# Editing an antibody against a Nocardia HTH domain

A single tyrosine, near the end of the target chain, is the only aromatic residue in a site crowded with glutamates and arginines. The target is an HTH (helix-turn-helix) domain-containing protein from Nocardia, possibly just one domain of it, and the binder is an antibody Fv.

Target sequence: MALTETKAKVLGALAESERRLTVRELSELTELSERVADQDAAELERSGLAQGNGRGYRITGAGRALASKPVYREYGR

Starting antibody: VH: QVQLVESGGGVVQPGRSLRLSCAASGFTLSDYGMHWVRQAPGKGLEWVAVIISDDGRTSYIESVKGRFTISRDNSKNTLYLQMNSLRVEDTAVYYCALLGFGIIIGGDNWGQGTLVTVSS VL: DVVMTQSPLSLAVTLGQPASISCRSTQSVKDSLGKSRLNWFQQRPGQSPRRLIYKVSNRDSGVPDRFSGSESGTDFTLKISRVEAEDVGLYYCMQSRGGSATFGQGTKVEIK

A model of the two together, with the target as the first chain:
Amino acid sequence: MALTETKAKVLGALAESERRLTVRELSELTELSERVADQDAAELERSGLAQGNGRGYRITGAGRALASKPVYREYGR
Amino acid sequence: QVQLVESGGGVVQPGRSLRLSCAASGFTLSDYGMHWVRQAPGKGLEWVAVIISDDGRTSYIESVKGRFTISRDNSKNTLYLQMNSLRVEDTAVYYCALLGFGIIIGGDNWGQGTLVTVSS
Amino acid sequence: DVVMTQSPLSLAVTLGQPASISCRSTQSVKDSLGKSRLNWFQQRPGQSPRRLIYKVSNRDSGVPDRFSGSESGTDFTLKISRVEAEDVGLYYCMQSRGGSATFGQGTKVEIK
Repeated sequence: MALTETKAKVLGALAESERRLTVRELSELTELSERVADQDAAELERSGLAQGNGRGYRITGAGRALASKPVYREYGR
Repeated sequence: QVQLVESGGGVVQPGRSLRLSCAASGFTLSDYGMHWVRQAPGKGLEWVAVIISDDGRTSYIESVKGRFTISRDNSKNTLYLQMNSLRVEDTAVYYCALLGFGIIIGGDNWGQGTLVTVSS
Repeated sequence: DVVMTQSPLSLAVTLGQPASISCRSTQSVKDSLGKSRLNWFQQRPGQSPRRLIYKVSNRDSGVPDRFSGSESGTDFTLKISRVEAEDVGLYYCMQSRGGSATFGQGTKVEIK
């Protein structure tokens, strides 16, 4: 699955976190607008790469596997 | 290809106003935090302002608060800096910048700058 | 307010010799994931700035591997292992924690 730049940024932030991240935290960490961070996190969830609830998003096992590929690994560093 | 082009600089007297524009191409400007950075002649870089969210979440360096307003027009993919009550110390080249990191659209991007000279 | 202080402010280096620039912050610049949001920029004469390094030690695309960055607490260092003629210019550290930013004063690198 090929990610857009903004989704790669969001996935990278989730991959580096041990905890759920709110949309506001994702926006701050990725320097994306809250609208884009929210849209991207929701799309990652629909793709099974993230899992969300009322407290924020976390990465899934599938998401972590994708984030570990060379092209995406740089976004989590 | 990402490109940022500043315009609107010029020579003005203290107390006057200018509006700077930054036309963005190759990306959707409203998706990212956008910054203004200035550089007085012969001096270093000074961060001025950022706009991050669609609801206008902004931050400014203390010396321009209340005088400068960062904004954007999403339909024109353009960032603005409204500069009111200009002072001589506001004289600088003003850059707009996309300071985010990434591989797909590049790391960061700066415009060429636009010169604002405030003098009597 | 976070203050970023660079040293030296001016540096004359012989071609092929190493250069080292320091930057100190008055506060932690770590984001909510514990990563220091410390960047290094280069501004060649007559040009707009460009980022060399983000989050302390990550080189941007196209930046030669002779540039490296490191941290110790709130102290940050940019090293150029072998200075080349094209490295002449101004170098800035910048913290970007929390979305806003602060630049250091700049370091002018010249060939002597």

Every structure here, and every gain, loss or tie, is a computational estimate rather than a measurement. Numbering is sequential along each chain, with antibody residues marked VH or VL. Each round edits the best design so far, and its edits are dropped unless noted.

## Round 1

Which way does predicted binding move with VH Tyr32 to Arg and VH Arg57 to Thr?

Prediction: Sharply downward.

In CDR-H1, VH Tyr32 rests against target Thr6 and Leu32. In CDR-H2, VH Arg57 hydrogen-bonds to target Ser27 and forms a salt bridge with Glu34, despite the like charge of nearby Arg24. The variant has no reliable pose, but losing the ring or the charge pair could be costly.

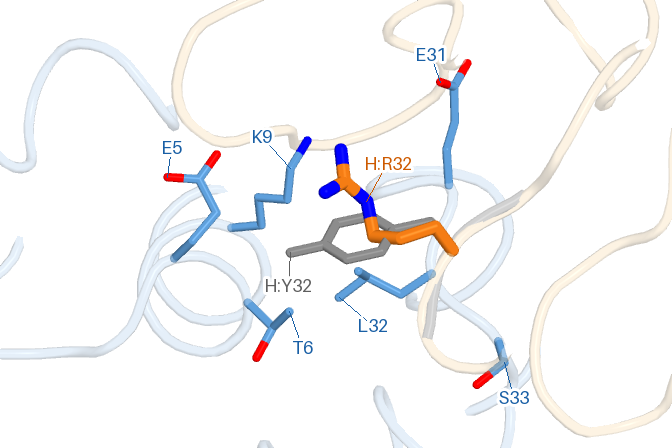
VH Tyr32 to Arg, overlaid on the earlier pose near target Thr6 and Leu32, with the old side chain gray, the new one orange and target residues blue. These views use one predicted model apiece and draw its polar contacts as dashes; some don't hold up in repeat predictions, and the text doesn't count them.

## Round 2

Do VH Asp31 to Phe and VH Arg57 to Thr weaken or strengthen the modelled grip?

Prediction: They weaken it greatly.

VH Asp31, in CDR-H1, pairs with target Arg35, touches Val36 and makes a backbone hydrogen bond with Ser33. The variant's placement is uncertain, but neither new side chain is charged, so two salt bridges go at once.

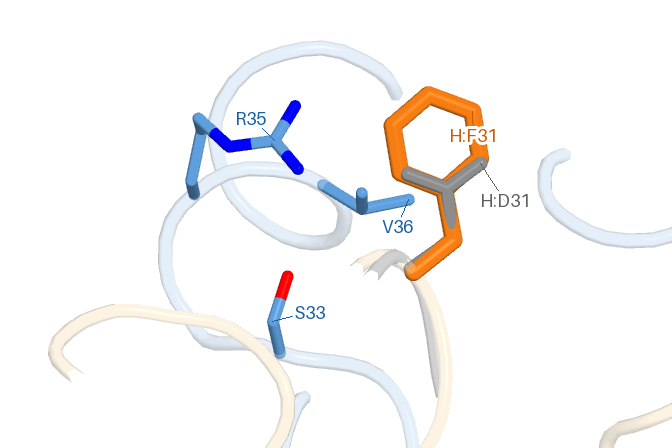
VH Asp31 to Phe, overlaid on the earlier pose by target Ser33, Arg35 and Val36.

## Round 3

Do VH Ile52 to Thr and VH Gly100 to Tyr enhance predicted affinity?

Prediction: No, it is much diminished.

VH Ile52 (CDR-H2) only grazes target Ser27, Leu32 and Ser33, while VH Gly100 (CDR-H3) brushes Lys9 and Glu31. No dependable pose emerges. Tyrosine may be too bulky here, though such faint contacts explain little.

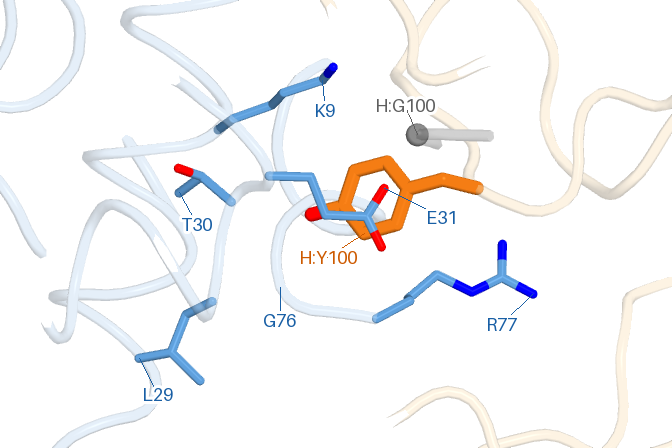
VH Gly100 to Tyr, with target Lys9 and Glu31.

## Round 4

What happens to computed binding with VH Gly102 to Asn and VH Ile105 to Thr?

Prediction: It deteriorates.

Both sit in CDR-H3, where VH Gly102 skims target Glu5 and Tyr75, and VH Ile105 leans on Glu5. The new pose is unclear. Asparagine may restrict the loop, or threonine may offer too little packing surface.

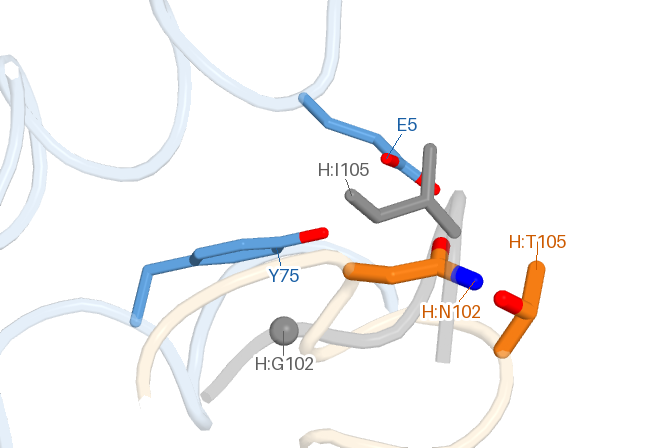
VH Gly102 to Asn and Ile105 to Thr, with target Glu5 and Tyr75.

## Round 5

Is the expected grip tighter or looser with VH Gly33 to Tyr, Gly100 to Pro and Ile104 to Leu?

Prediction: Much tighter, and all three edits carry forward.

In CDR-H1, VH Tyr33 keeps glycine's backbone hydrogen bond with target Glu31, adds a hydrogen bond to Ser27 and lies against Glu31 and Leu32. VH Pro100 also presses on Glu31 and may stiffen CDR-H3. VH Leu104, however, loses isoleucine's backbone hydrogen bonds to target Glu5 and Tyr75.

Elsewhere, VH Ser30 gains a hydrogen bond to target Arg35, and VL Lys55 a salt bridge with Glu16. Closer packing around target Glu31 plausibly drives the gain, but no edit is tested alone.

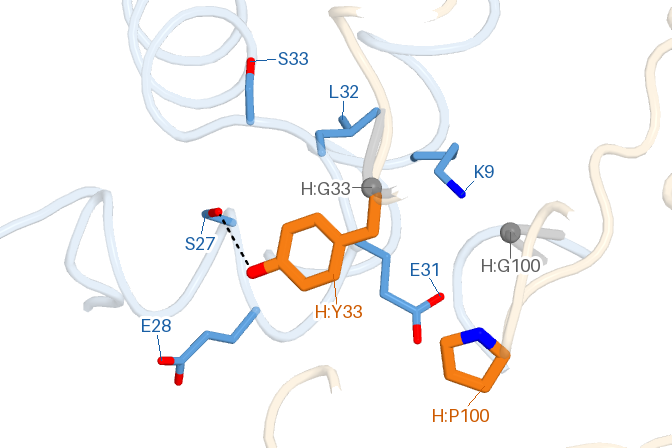
VH Gly33 to Tyr and Gly100 to Pro, with target Ser27, Glu31 and Leu32.

## Round 6

Does modelled affinity rise with VH Phe101 to Trp and VL Lys55 to Arg?

Prediction: No, it falls.

VH Phe101, in CDR-H3, lies against target Lys9 and hydrogen-bonds to Glu31 through its backbone, whereas the larger tryptophan makes only glancing contacts. In CDR-L2, VL Arg55 keeps lysine's hydrogen bond to the target Arg77 backbone and packs against that residue, but loses the Glu16 salt bridge. Either swap may spoil the fit.

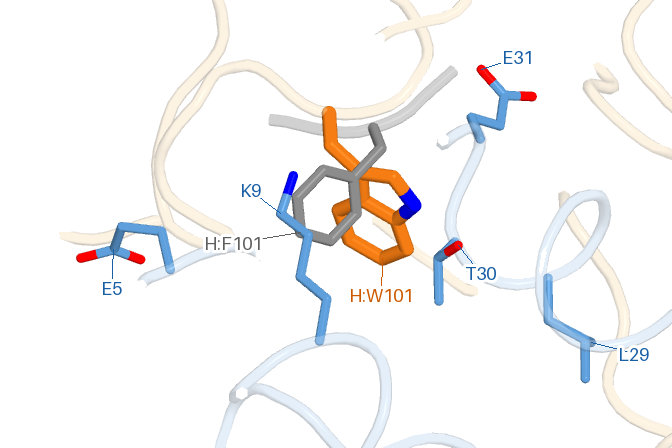
VH Phe101 to Trp, with target Lys9, Leu29, Thr30 and Glu31.

## Round 7

In which direction do VH Arg57 to Tyr and VL Tyr54 to Val push predicted binding?

Prediction: Steeply downward.

VL Tyr54, a framework residue, hydrogen-bonds to target Arg77 and the Glu74 backbone. Valine's side chain cannot do that, and VH Tyr57 cannot form a salt bridge with target Glu34. Without a trustworthy pose, both explanations remain inferences.

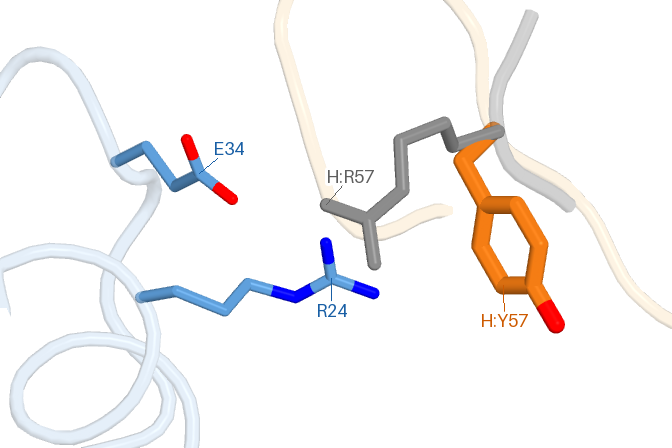
VH Arg57 to Tyr, overlaid on the earlier pose near target Arg24 and Glu34.

## Round 8

Do VL Leu33 to Tyr and VL Tyr54 to Phe loosen or firm up the computed hold?

Prediction: They loosen it considerably.

VL Leu33, in CDR-L1, nestles against target Glu16, Ser17 and Leu29; tyrosine keeps only Leu29. VL Phe54 rests on target Arg77 but, lacking a hydroxyl, loses both hydrogen bonds. A new salt bridge from VL Arg37 to target Glu31 apparently fails to compensate.

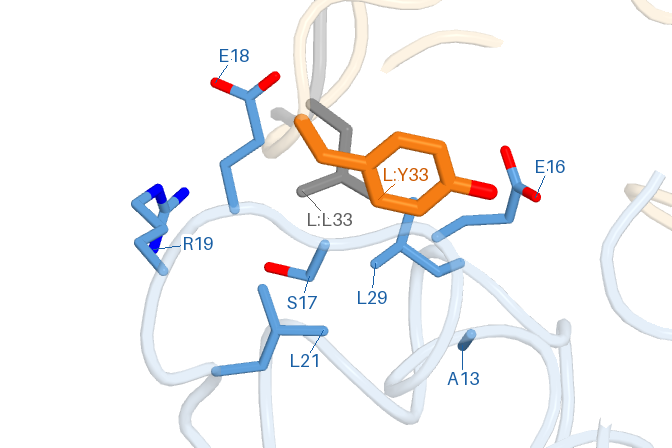
VL Leu33 to Tyr, with target Glu16, Ser17 and Leu29.

## Round 9

Is expected affinity higher with VL Tyr54 to Glu, Lys55 to Glu and Asn58 to Glu?

Prediction: No, far lower.

All three original residues contact target Arg77, which might seem to invite acids. But target Glu74 and Glu16 are also close, and VL Lys55 pairs with the latter. The pose is unresolved, though charge repulsion is a reasonable suspect.

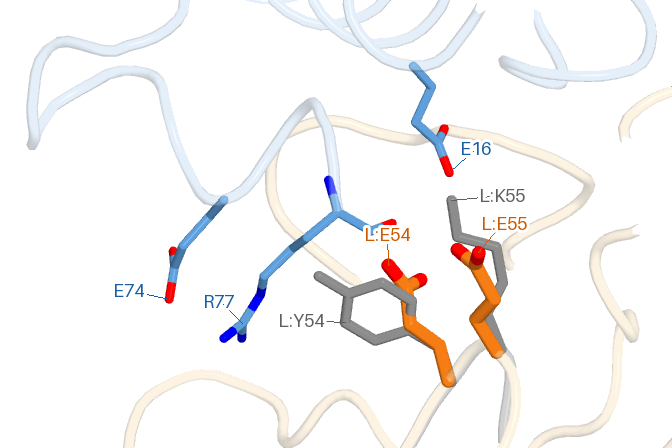
VL Tyr54 to Glu and Lys55 to Glu, overlaid on the earlier pose by target Glu16, Glu74 and Arg77.

## Round 10

How does modelled binding respond to VH Asp31 to Ile and VH Tyr33 to Gln?

Prediction: It deteriorates badly.

VH Ile31 keeps contact with target Ser33 and Val36 but gives up the Arg35 salt bridge. VH Gln33 preserves tyrosine's contacts and adds hydrogen bonds to the backbone of target Ser27 and Leu32. Those seem not to offset the missing charge pair, the missing ring, or the VL Lys55 bridge to target Glu16, which also disappears.

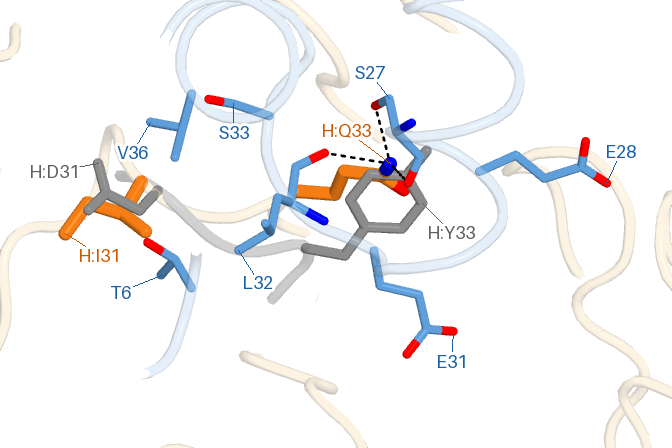
VH Asp31 to Ile and Tyr33 to Gln, with target Ser27, Glu31, Ser33 and Val36.

## Round 11

Do VH Tyr33 to Gln, VH Arg57 to Asn and VL Asn58 to Gln strengthen or weaken the predicted grip?

Prediction: They weaken it severely.

The edits remove the ring beside target Glu31 and the charge facing Glu34, and lengthen a CDR-L2 residue touching Arg77. With no credible pose, their effects cannot be separated.

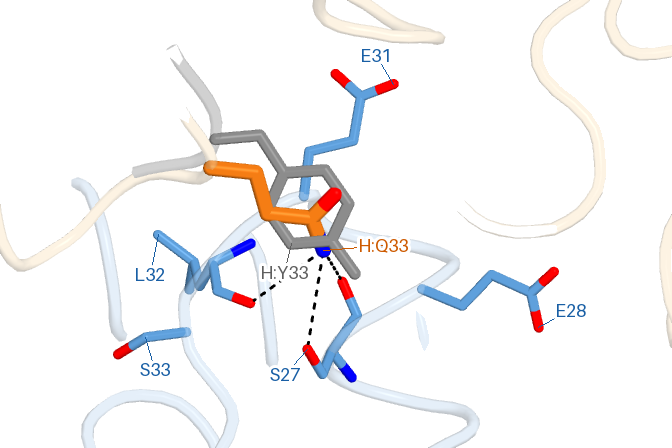
VH Tyr33 to Gln, with target Ser27, Glu31 and Leu32.

## Round 12

Do VH Ile105 to Tyr and VL Tyr54 to Arg raise computed affinity over the best design so far?

Prediction: Yes, it is enhanced, and both edits carry forward.

VH Tyr105 trades packing on target Glu5 for packing on Tyr75, the site's lone aromatic. VL Arg54 hydrogen-bonds to the backbone of target Glu74 and Arg77 and adds a salt bridge with Glu74. VH Gly102 and Leu104 gain backbone hydrogen bonds to target Lys9 and Glu5, while VL Lys55 loses its Glu16 bridge. Both new side chains appear to suit the target's tail, so the credit stays shared.

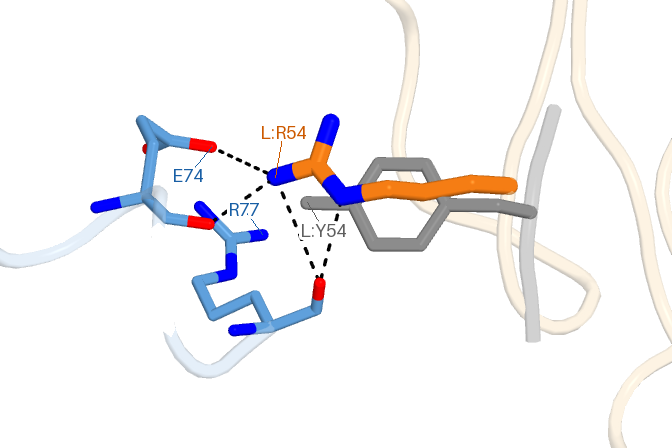
VL Tyr54 to Arg, with target Glu74 and Arg77.

## Round 13

Where do VH Ile52 to Leu and VH Arg57 to Tyr take expected binding?

Prediction: A long way down.

VH Ile52 hardly reaches target Ser33, while VH Arg57 still pairs with Glu34. As with every variant lacking this arginine, no convincing pose appears. That implicates the salt bridge, although another edit always accompanies its loss.

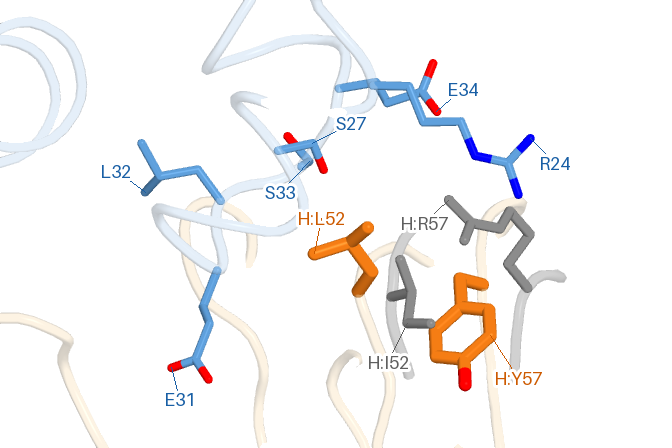
VH Ile52 to Leu and Arg57 to Tyr, with target Arg24, Ser33 and Glu34.

## Round 14

Does the modelled hold tighten or slacken with VH Tyr32 to Asn, VH Ile103 to Arg and VL Ser96 to Asn?

Prediction: It slackens.

VH Asn32 loses the ring's packing on target Thr6 and Leu32. Position 103 in CDR-H3 shifts from target Glu5 to Glu74 and Tyr75, and VL Asn96 in CDR-L3 turns a faint contact with Glu31 into a hydrogen bond. The lost packing, plus lost backbone hydrogen bonds to target Glu5, Lys9 and Arg35, may outweigh these additions.

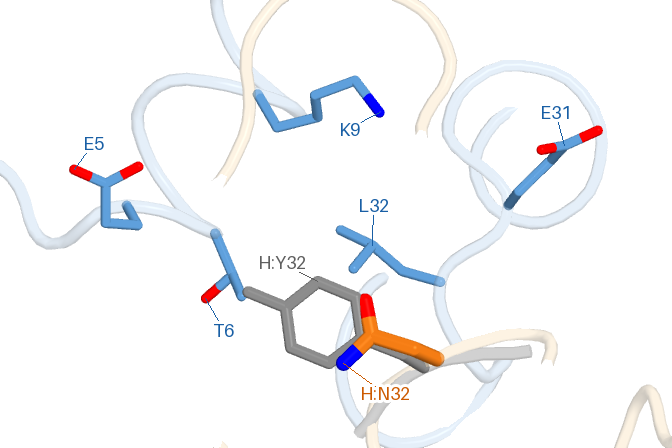
VH Tyr32 to Asn, with target Thr6, Glu31 and Leu32.

## Round 15

Is predicted affinity enhanced by VH Asp31 to Ile, Tyr32 to Phe and Ile103 to Leu?

Prediction: No, it is greatly diminished.

VH Ile31 again forfeits the salt bridge with target Arg35. VH Phe32 holds target Leu32 but not Thr6, and VH Leu103 moves from Glu5 to Glu74 and Tyr75. VH Pro100 also slips off target Glu31. Stripping polar groups from CDR-H1 is a plausible cause.

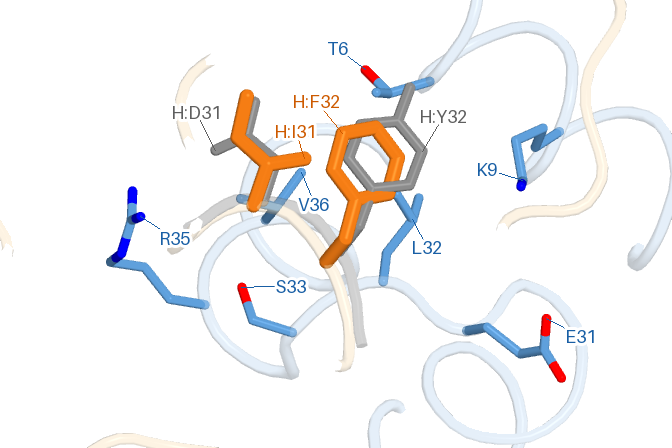
VH Asp31 to Ile and Tyr32 to Phe, with target Thr6, Leu32 and Arg35.

## What this target wants

The best design overall comes from round 12 and combines VH Tyr33, Pro100, Leu104 and Tyr105 with VL Arg54. It is predicted to bind far better than the start, with a confidently modelled interface.

Final antibody: VH: QVQLVESGGGVVQPGRSLRLSCAASGFTLSDYYMHWVRQAPGKGLEWVAVIISDDGRTSYIESVKGRFTISRDNSKNTLYLQMNSLRVEDTAVYYCALLPFGILYGGDNWGQGTLVTVSS VL: DVVMTQSPLSLAVTLGQPASISCRSTQSVKDSLGKSRLNWFQQRPGQSPRRLIRKVSNRDSGVPDRFSGSESGTDFTLKISRVEAEDVGLYYCMQSRGGSATFGQGTKVEIK

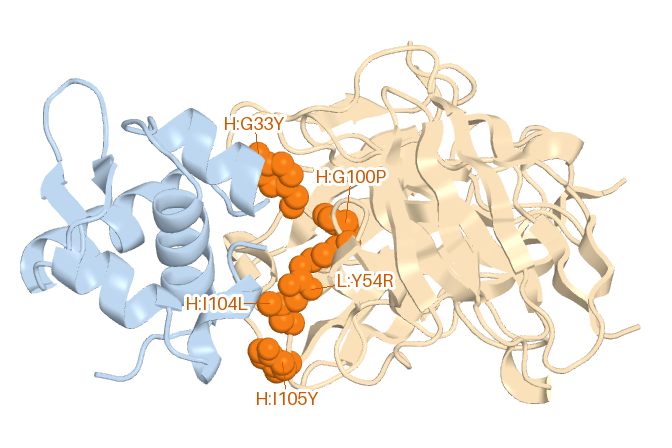
The final complex, target pale blue and binder pale orange, with side chains that differ from the start as orange spheres.

Because edits always come in groups, the advice for any one position is an inference. The predictions favor matched charges: VH Asp31 for target Arg35, VH Arg57 for Glu34 and VL Arg54 for Glu74. They favor tyrosines at VH 32 and 33 and a compact proline at VH 100, covering target Thr6, Glu31 and Leu32. Tyrosine at VH 105 suits target Tyr75, and leucine at VL 33 suits the patch around Leu29.

The predictions disfavor neutral residues at VH 31 or 57, a cluster of acids at VL 54, 55 and 58, and side chains unable to hydrogen-bond at VL 54. Extra bulk, such as tyrosine at VH 100 or VL 33 or tryptophan at VH 101, also looks best avoided.